# Side-chain changes in a minibinder against a bacterial UPF0033 domain-containing protein

The binder covered a surface of the target, a bacterial UPF0033 domain-containing protein, formed by a short loop and neighbouring helices. Nonpolar side chains lay there alongside polar and charged ones, several of them basic.

Target sequence: MKLKTIDARGRSCPEPVLMTKKAVALNSEGIQVLVDNTTACENIKRFGSHSGYKVEVAEKGEDFVLTLKK

Starting minibinder, 78 residues: SSFVDVILEDARRLGPRNVAYVVERAIEMVRRHDKRHPEENERRLRDLLRIVEEDPSPDMYPIYMRMLIDLLRRIRQQ

This is the structural model for those sequences.
Amino acid sequence: MKLKTIDARGRSCPEPVLMTKKAVALNSEGIQVLVDNTTACENIKRFGSHSGYKVEVAEKGEDFVLTLKK
Amino acid sequence: SSFVDVILEDARRLGPRNVAYVVERAIEMVRRHDKRHPEENERRLRDLLRIVEEDPSPDMYPIYMRMLIDLLRRIRQQ
Repeated sequence: MKLKTIDARGRSCPEPVLMTKKAVALNSEGIQVLVDNTTACENIKRFGSHSGYKVEVAEKGEDFVLTLKK
Repeated sequence: SSFVDVILEDARRLGPRNVAYVVERAIEMVRRHDKRHPEENERRLRDLLRIVEEDPSPDMYPIYMRMLIDLLRRIRQQ
């Protein structure tokens, strides 16, 4: 099943985490999130792990793709 | 020194368990002292405050505090 992808590139703290939090509430199977900086990547990873998600991070060029699944 | 530096010092002294208070203080200081991007900066801080209020779990406090510090450093650099 294909997960919903949220594009949070160009967004500054705290928007990437807020967007991720809202998206996982609407997508119970999980999401992918695209970010363009290490701060957003680390903060989303921390949010996801705290919230019980398995978090995978992949580099895509200069961007990061985070996959959050339960 | 700048109003941002005052808030950063408060964050350091008070620690993560006081993050909601420090965010509220940051909002007040932006309203009173930020001459460059006060509406944008207040909005970002209020979004953070809402995140904190919606999940006030103590395990999250260090994450929220790091988010606040990152936001404050961005404001300082504007």

The target's loop supplied Ser12, Cys13 and Pro14, and its helices supplied Glu15, Val17, Leu18, Lys21, Thr39, Asn43, Arg46, Phe47 and His50. Below, residues belong to the binder unless assigned to the target. All structures and shifts in binding came from computation, not experiment.

## 1. p.Met67Arg

The change p.Met67Arg was expected to reduce affinity relative to the starting design. It replaced a nonpolar side chain in helix 4 with a charged one, but neither binder could be placed reliably on the target, leaving the cause uncertain.

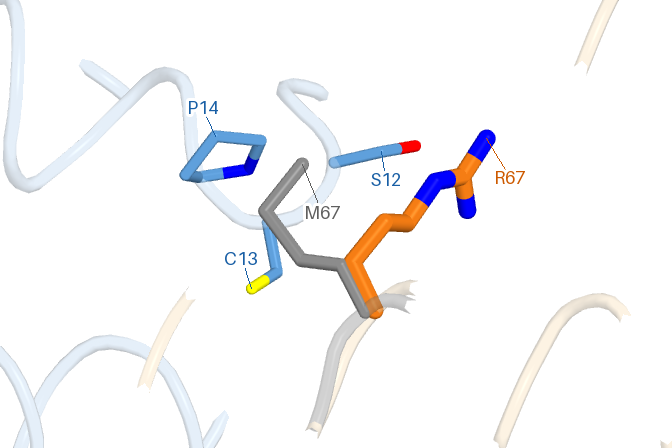
Close-up of p.Met67Arg with the old binder laid onto the new pose, showing the old side chain in gray, the new in orange and target Ser12, Cys13 and Pro14 in blue. In every panel, a dashed line is a polar contact in that particular model; the text counts only contacts that most of the models share.

## 2. p.Asp59Ser

Predicted affinity was essentially unchanged by p.Asp59Ser. The serine, in helix 4, hydrogen-bonded to target His50, but the starting design offered no dependable contacts for comparison. The change was not kept.

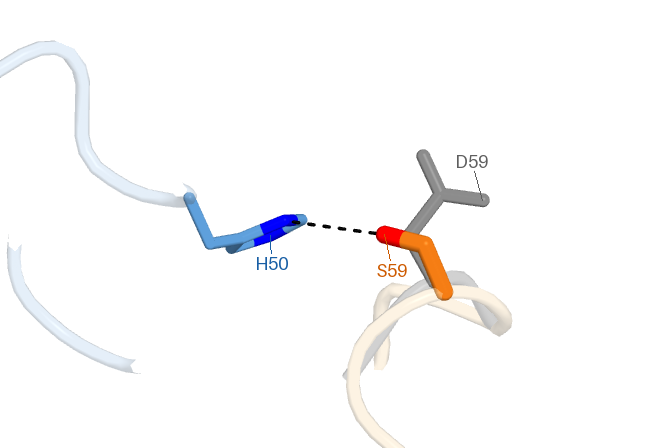
The p.Asp59Ser change beside target His50.

## 3. p.Arg44Glu + p.Asp47Glu

Together, p.Arg44Glu + p.Asp47Glu were predicted to destabilize the complex. One reversed a charge in helix 3 and the other lengthened an acidic side chain. Their effects could not be separated, and the binding mode remained unresolved.

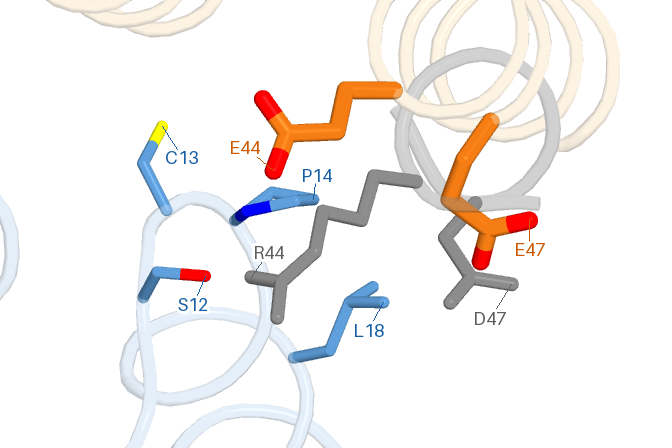
The pair p.Arg44Glu + p.Asp47Glu with target Ser12, Cys13, Pro14 and Leu18.

## 4. p.Arg43Lys

With p.Arg43Lys, expected affinity stayed about level. The exchange preserved a positive charge in helix 3 and left the binder's placement in doubt, and the starting design was retained.

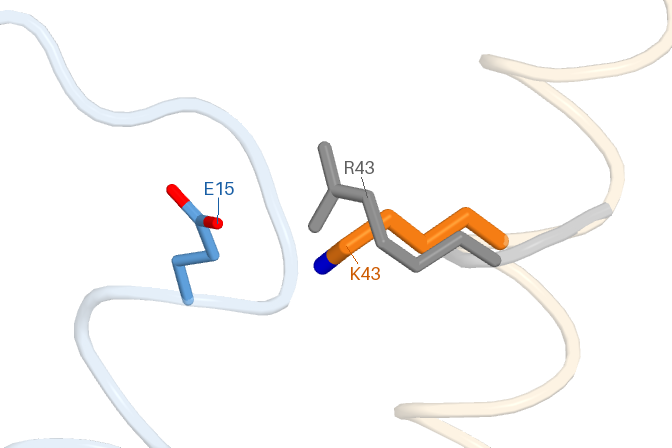
The p.Arg43Lys change near target Glu15.

## 5. p.Arg66Gln

Introducing p.Arg66Gln was expected to reduce affinity. Helix 4 lost a positive charge, but no trustworthy contacts were available to explain the result.

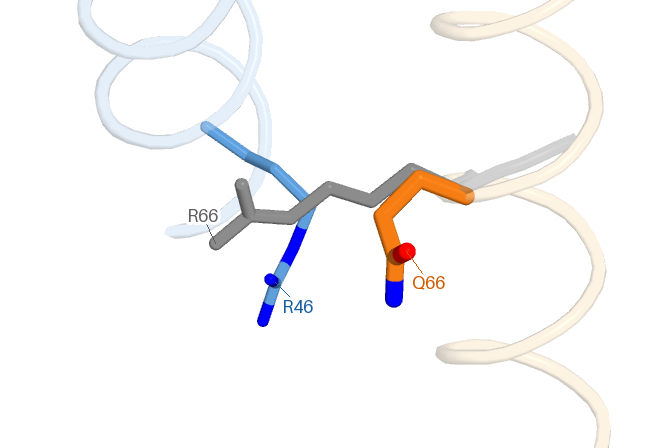
The p.Arg66Gln change near target Arg46, with the old binder superposed on the new pose.

## 6. p.Glu54Tyr + p.Met67Gln

The combination p.Glu54Tyr + p.Met67Gln was predicted to destabilize the complex. As in design 1, a more polar residue replaced Met67, although the new aromatic ring in helix 3 could also have been responsible. The binder's orientation was still uncertain.

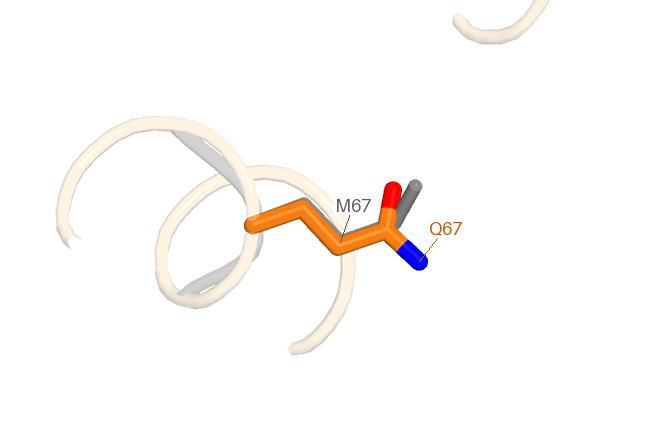
The p.Met67Gln change, with the old binder superposed on the new pose and no target residue near enough to draw.

## 7. p.Leu71Val

The change p.Leu71Val was expected to enhance affinity greatly. Whereas the leucine version had no well-defined placement, Val71 in helix 4 rested against target Cys13. The shorter nonpolar side chain may have let the helix settle against the target's loop. This became the best design so far.

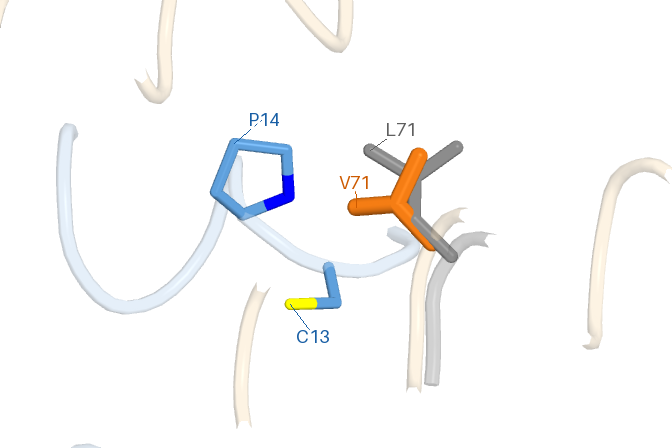
The p.Leu71Val change with target Cys13 and Pro14.

## 8. p.Ile51Met + p.Asp59Ser

Adding p.Ile51Met + p.Asp59Ser was predicted to stabilize the complex markedly. In helix 3, Ile51 had touched target Pro14 and Leu18, while the longer, more flexible methionine reached target Val17 and Leu18. Ser59 hydrogen-bonded to target His50, against which aspartate had only rested. Arg50 also no longer lay near the like charge of target Lys22.

The serine alone had made little difference in design 2, but on another background, so neither change could take sole credit. Both were carried forward with Val71.

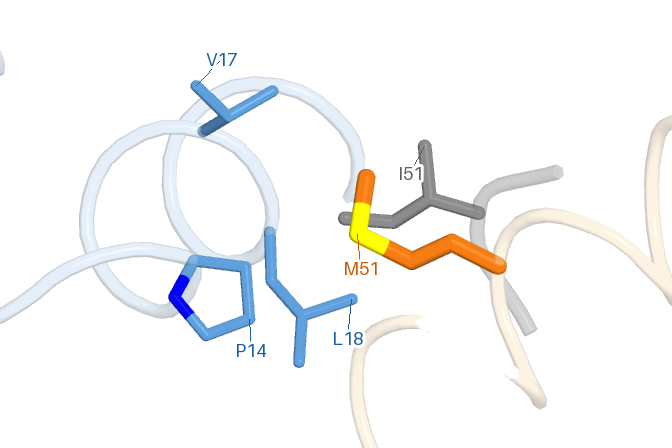
The p.Ile51Met change with target Pro14, Val17 and Leu18.

## 9. p.Asp47Tyr + p.Met67Val

Against the best design so far, p.Asp47Tyr + p.Met67Val was expected to reduce affinity sharply. Asp47 had grazed target Pro14, whereas tyrosine lay against target Glu15. Val67 kept methionine's contacts with target Pro14 and Val17 but lost target Cys13, as did Asp70. A new salt bridge from Asp55 to target Lys21 and packing of Met60 against target Phe47 did not compensate. Valine may have been too short, tyrosine too bulky, or both.

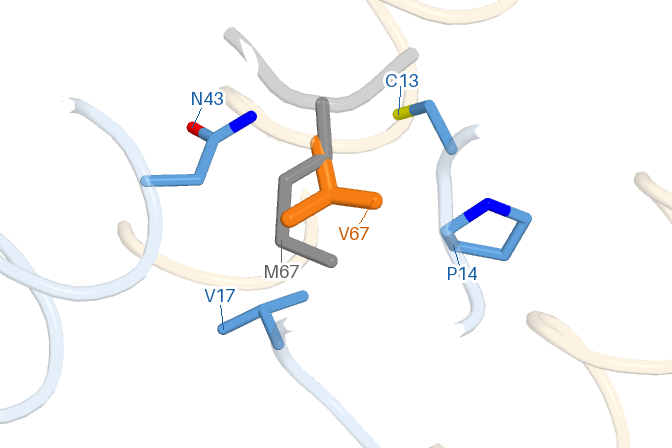
The p.Met67Val change with target Cys13, Pro14, Val17 and Asn43.

## 10. p.Met29Phe

Predicted stability hardly moved with p.Met29Phe, which was not kept. Neither side chain at this helix 2 position made lasting contact with the target. Elsewhere, Asp47 settled against target Pro14 and Asp70 left target Cys13.

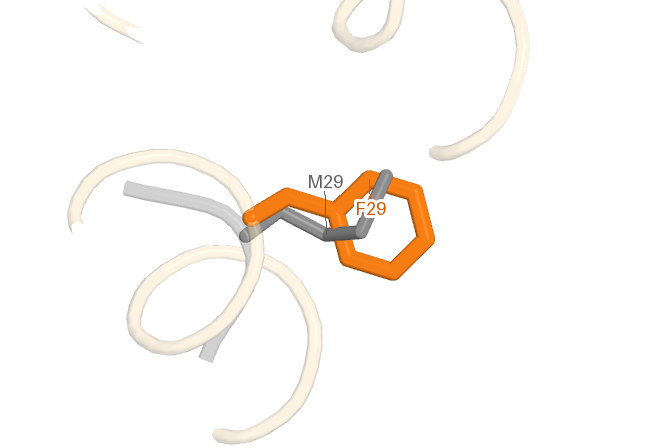
The p.Met29Phe change, with no target residue close enough to show.

## 11. p.Asp47Leu

The complex was predicted to be stabilized by p.Asp47Leu. Where aspartate had only brushed target Pro14, leucine packed against target Glu15. Met51 gained contact with target Pro14 and Asp55 formed a salt bridge to target Lys21, while Asp70 lost target Cys13. A medium-sized nonpolar residue plausibly suited this spot better than an acid beside the target's glutamate. This became the best design so far.

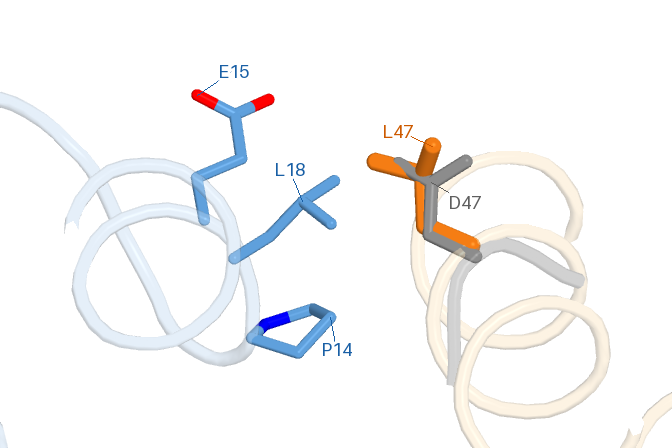
The p.Asp47Leu change with target Pro14, Glu15 and Leu18.

## 12. p.Asp55Ala

The change p.Asp55Ala was expected to leave affinity much the same. This loop position lost its packing and salt bridge with target Lys21, but Glu54 paired with that lysine instead, perhaps making up the loss. Asp55 was retained.

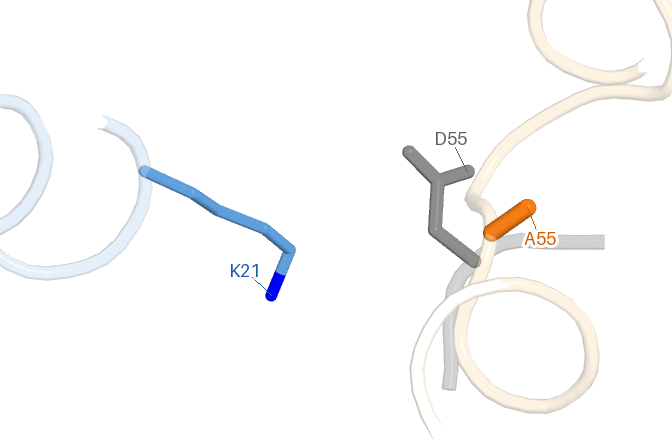
The p.Asp55Ala change beside target Lys21.

## 13. p.Leu48Phe

Strong destabilization of the complex was predicted for p.Leu48Phe. Both side chains, in helix 3, met target Pro14, but their neighbours' contacts shifted. Met51 exchanged target Val17 for target Lys21, Arg44 gained target Cys13 and Leu47 gained target Leu18. The larger ring may have pushed the helix out of its preferred fit, despite the added contacts.

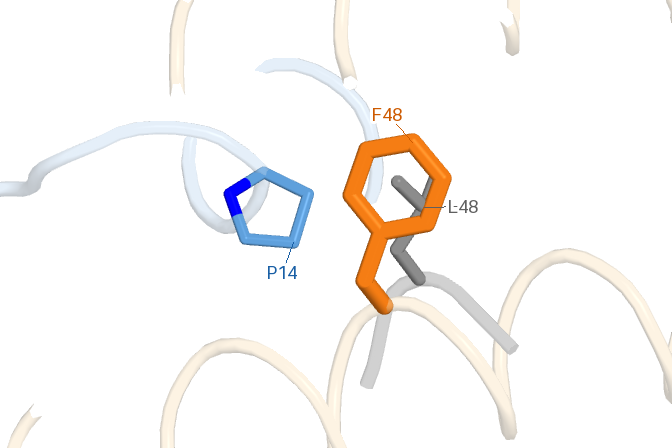
The p.Leu48Phe change beside target Pro14.

## 14. p.Ile63Tyr

Introducing p.Ile63Tyr was expected to reduce affinity substantially. Like isoleucine, tyrosine lay against target Arg46 and His50. Further along helix 4, Met67 lost target Pro14 and Asp70 regained target Cys13. The ring may have displaced the helix, though these modest shifts did not fully explain so large an effect.

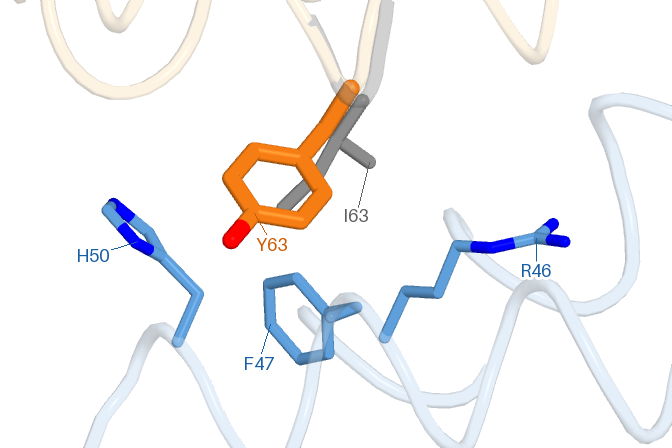
The p.Ile63Tyr change with target Arg46, Phe47 and His50.

## 15. p.Asp55Ile

The change p.Asp55Ile was predicted to destabilize the complex severely. Isoleucine still touched target Lys21, the salt bridge passed to Glu54, and Met51 lost target Pro14. Because alanine had given up the same bridge without penalty, the bulky, branched side chain in this loop was a likelier cause than the missing charge.

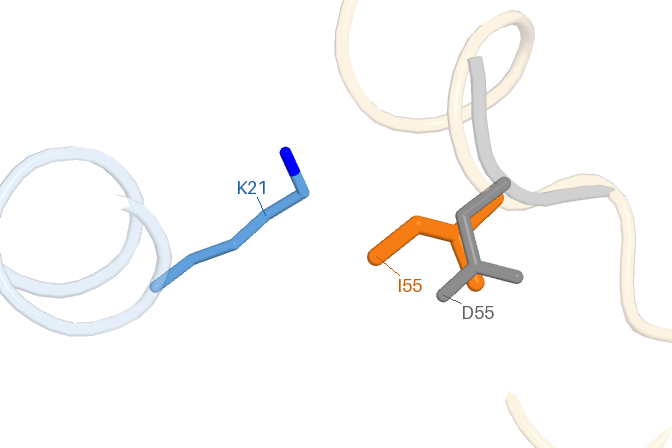
The p.Asp55Ile change beside target Lys21.

## 16. p.Arg66Gln

Made on the best design so far, p.Arg66Gln had little effect on expected affinity. Glutamine kept the packing against target Arg46 and removed a close pairing of positive charges. Since the same change had fared worse in design 5, that repulsion did not appear to be limiting. Arg66 stayed.

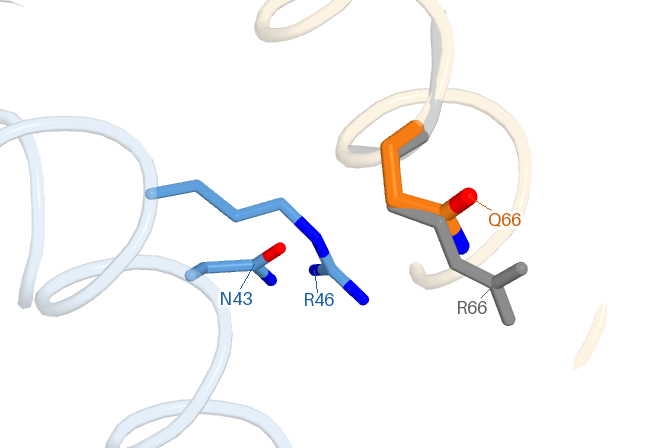
The p.Arg66Gln change with target Asn43 and Arg46.

## 17. p.Met60Ser

The complex was predicted to be about as stable with p.Met60Ser. In helix 4, methionine's packing against target Phe47 and His50 gave way to a hydrogen bond with that histidine, possibly an even trade. Arg74 also lost its hydrogen bond to target Ser12. The change was not kept.

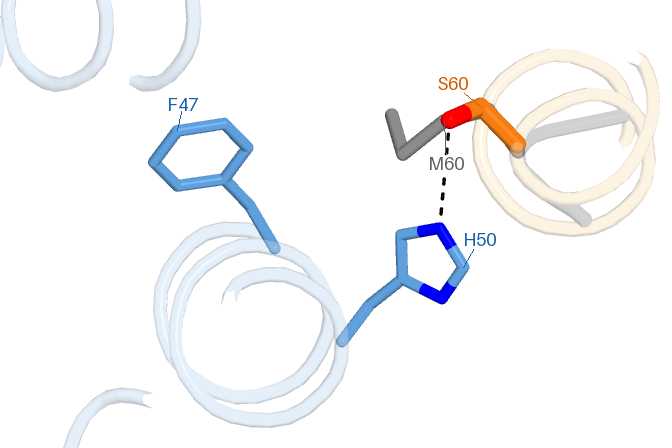
The p.Met60Ser change with target Phe47 and His50.

## 18. p.Arg74Glu

The charge reversal p.Arg74Glu was expected to enhance affinity. In helix 4, arginine had hydrogen-bonded to target Ser12, whereas glutamate only skimmed target Thr39. Meanwhile, Arg44 gained a hydrogen bond to the backbone of target Cys13. The benefit may have been indirect, with one arginine's removal letting another engage the target's loop. The change was kept.

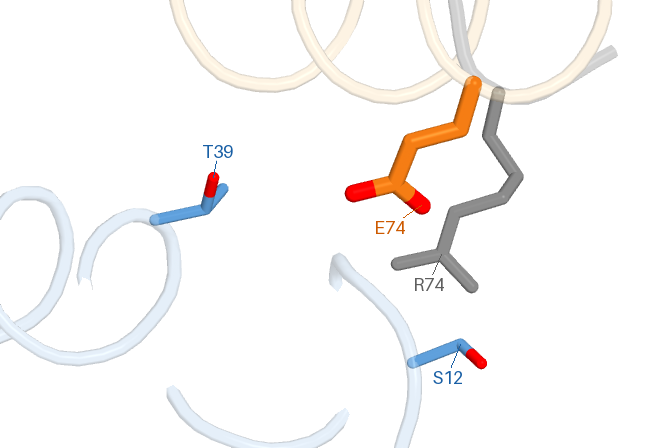
The p.Arg74Glu change with target Ser12 and Thr39.

## The resulting interface

Design 18 was the best overall, with far higher predicted affinity than the start. It carried p.Asp47Leu + p.Ile51Met + p.Asp59Ser + p.Leu71Val + p.Arg74Glu.

Final sequence: SSFVDVILEDARRLGPRNVAYVVERAIEMVRRHDKRHPEENERRLRLLLRMVEEDPSPSMYPIYMRMLIDVLREIRQQ

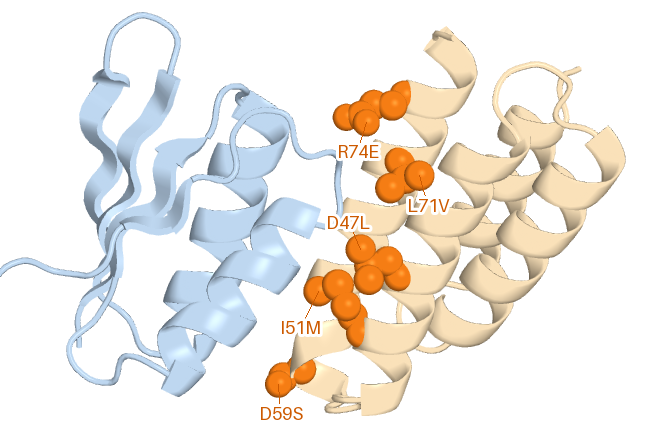
The whole final complex, with the target pale blue, the binder pale orange and side chains that differ from the start as orange spheres.

The predictions favored a binder whose helices 3 and 4 covered target Cys13, Pro14, Val17 and Leu18 with well-fitted, nonaromatic hydrophobic side chains: leucines at 47 and 48, flexible methionines at 51 and 67, and a compact valine at 71. Alongside, Ile63 lay against target Arg46 and His50.

Polar contacts completed the interface, with hydrogen bonds from Arg44 to the target's loop backbone, Ser59 to target His50 and Asp70 to target Asn43. Either Asp55 or Glu54 could pair with target Lys21. Glutamate was preferred to arginine at 74, and position 60 accepted methionine or serine.

The predictions most clearly disfavored added bulk, namely phenylalanine at 48, tyrosine at 63 and isoleucine at 55. Every design that replaced Met67 also fared worse, although only arginine was tried there alone.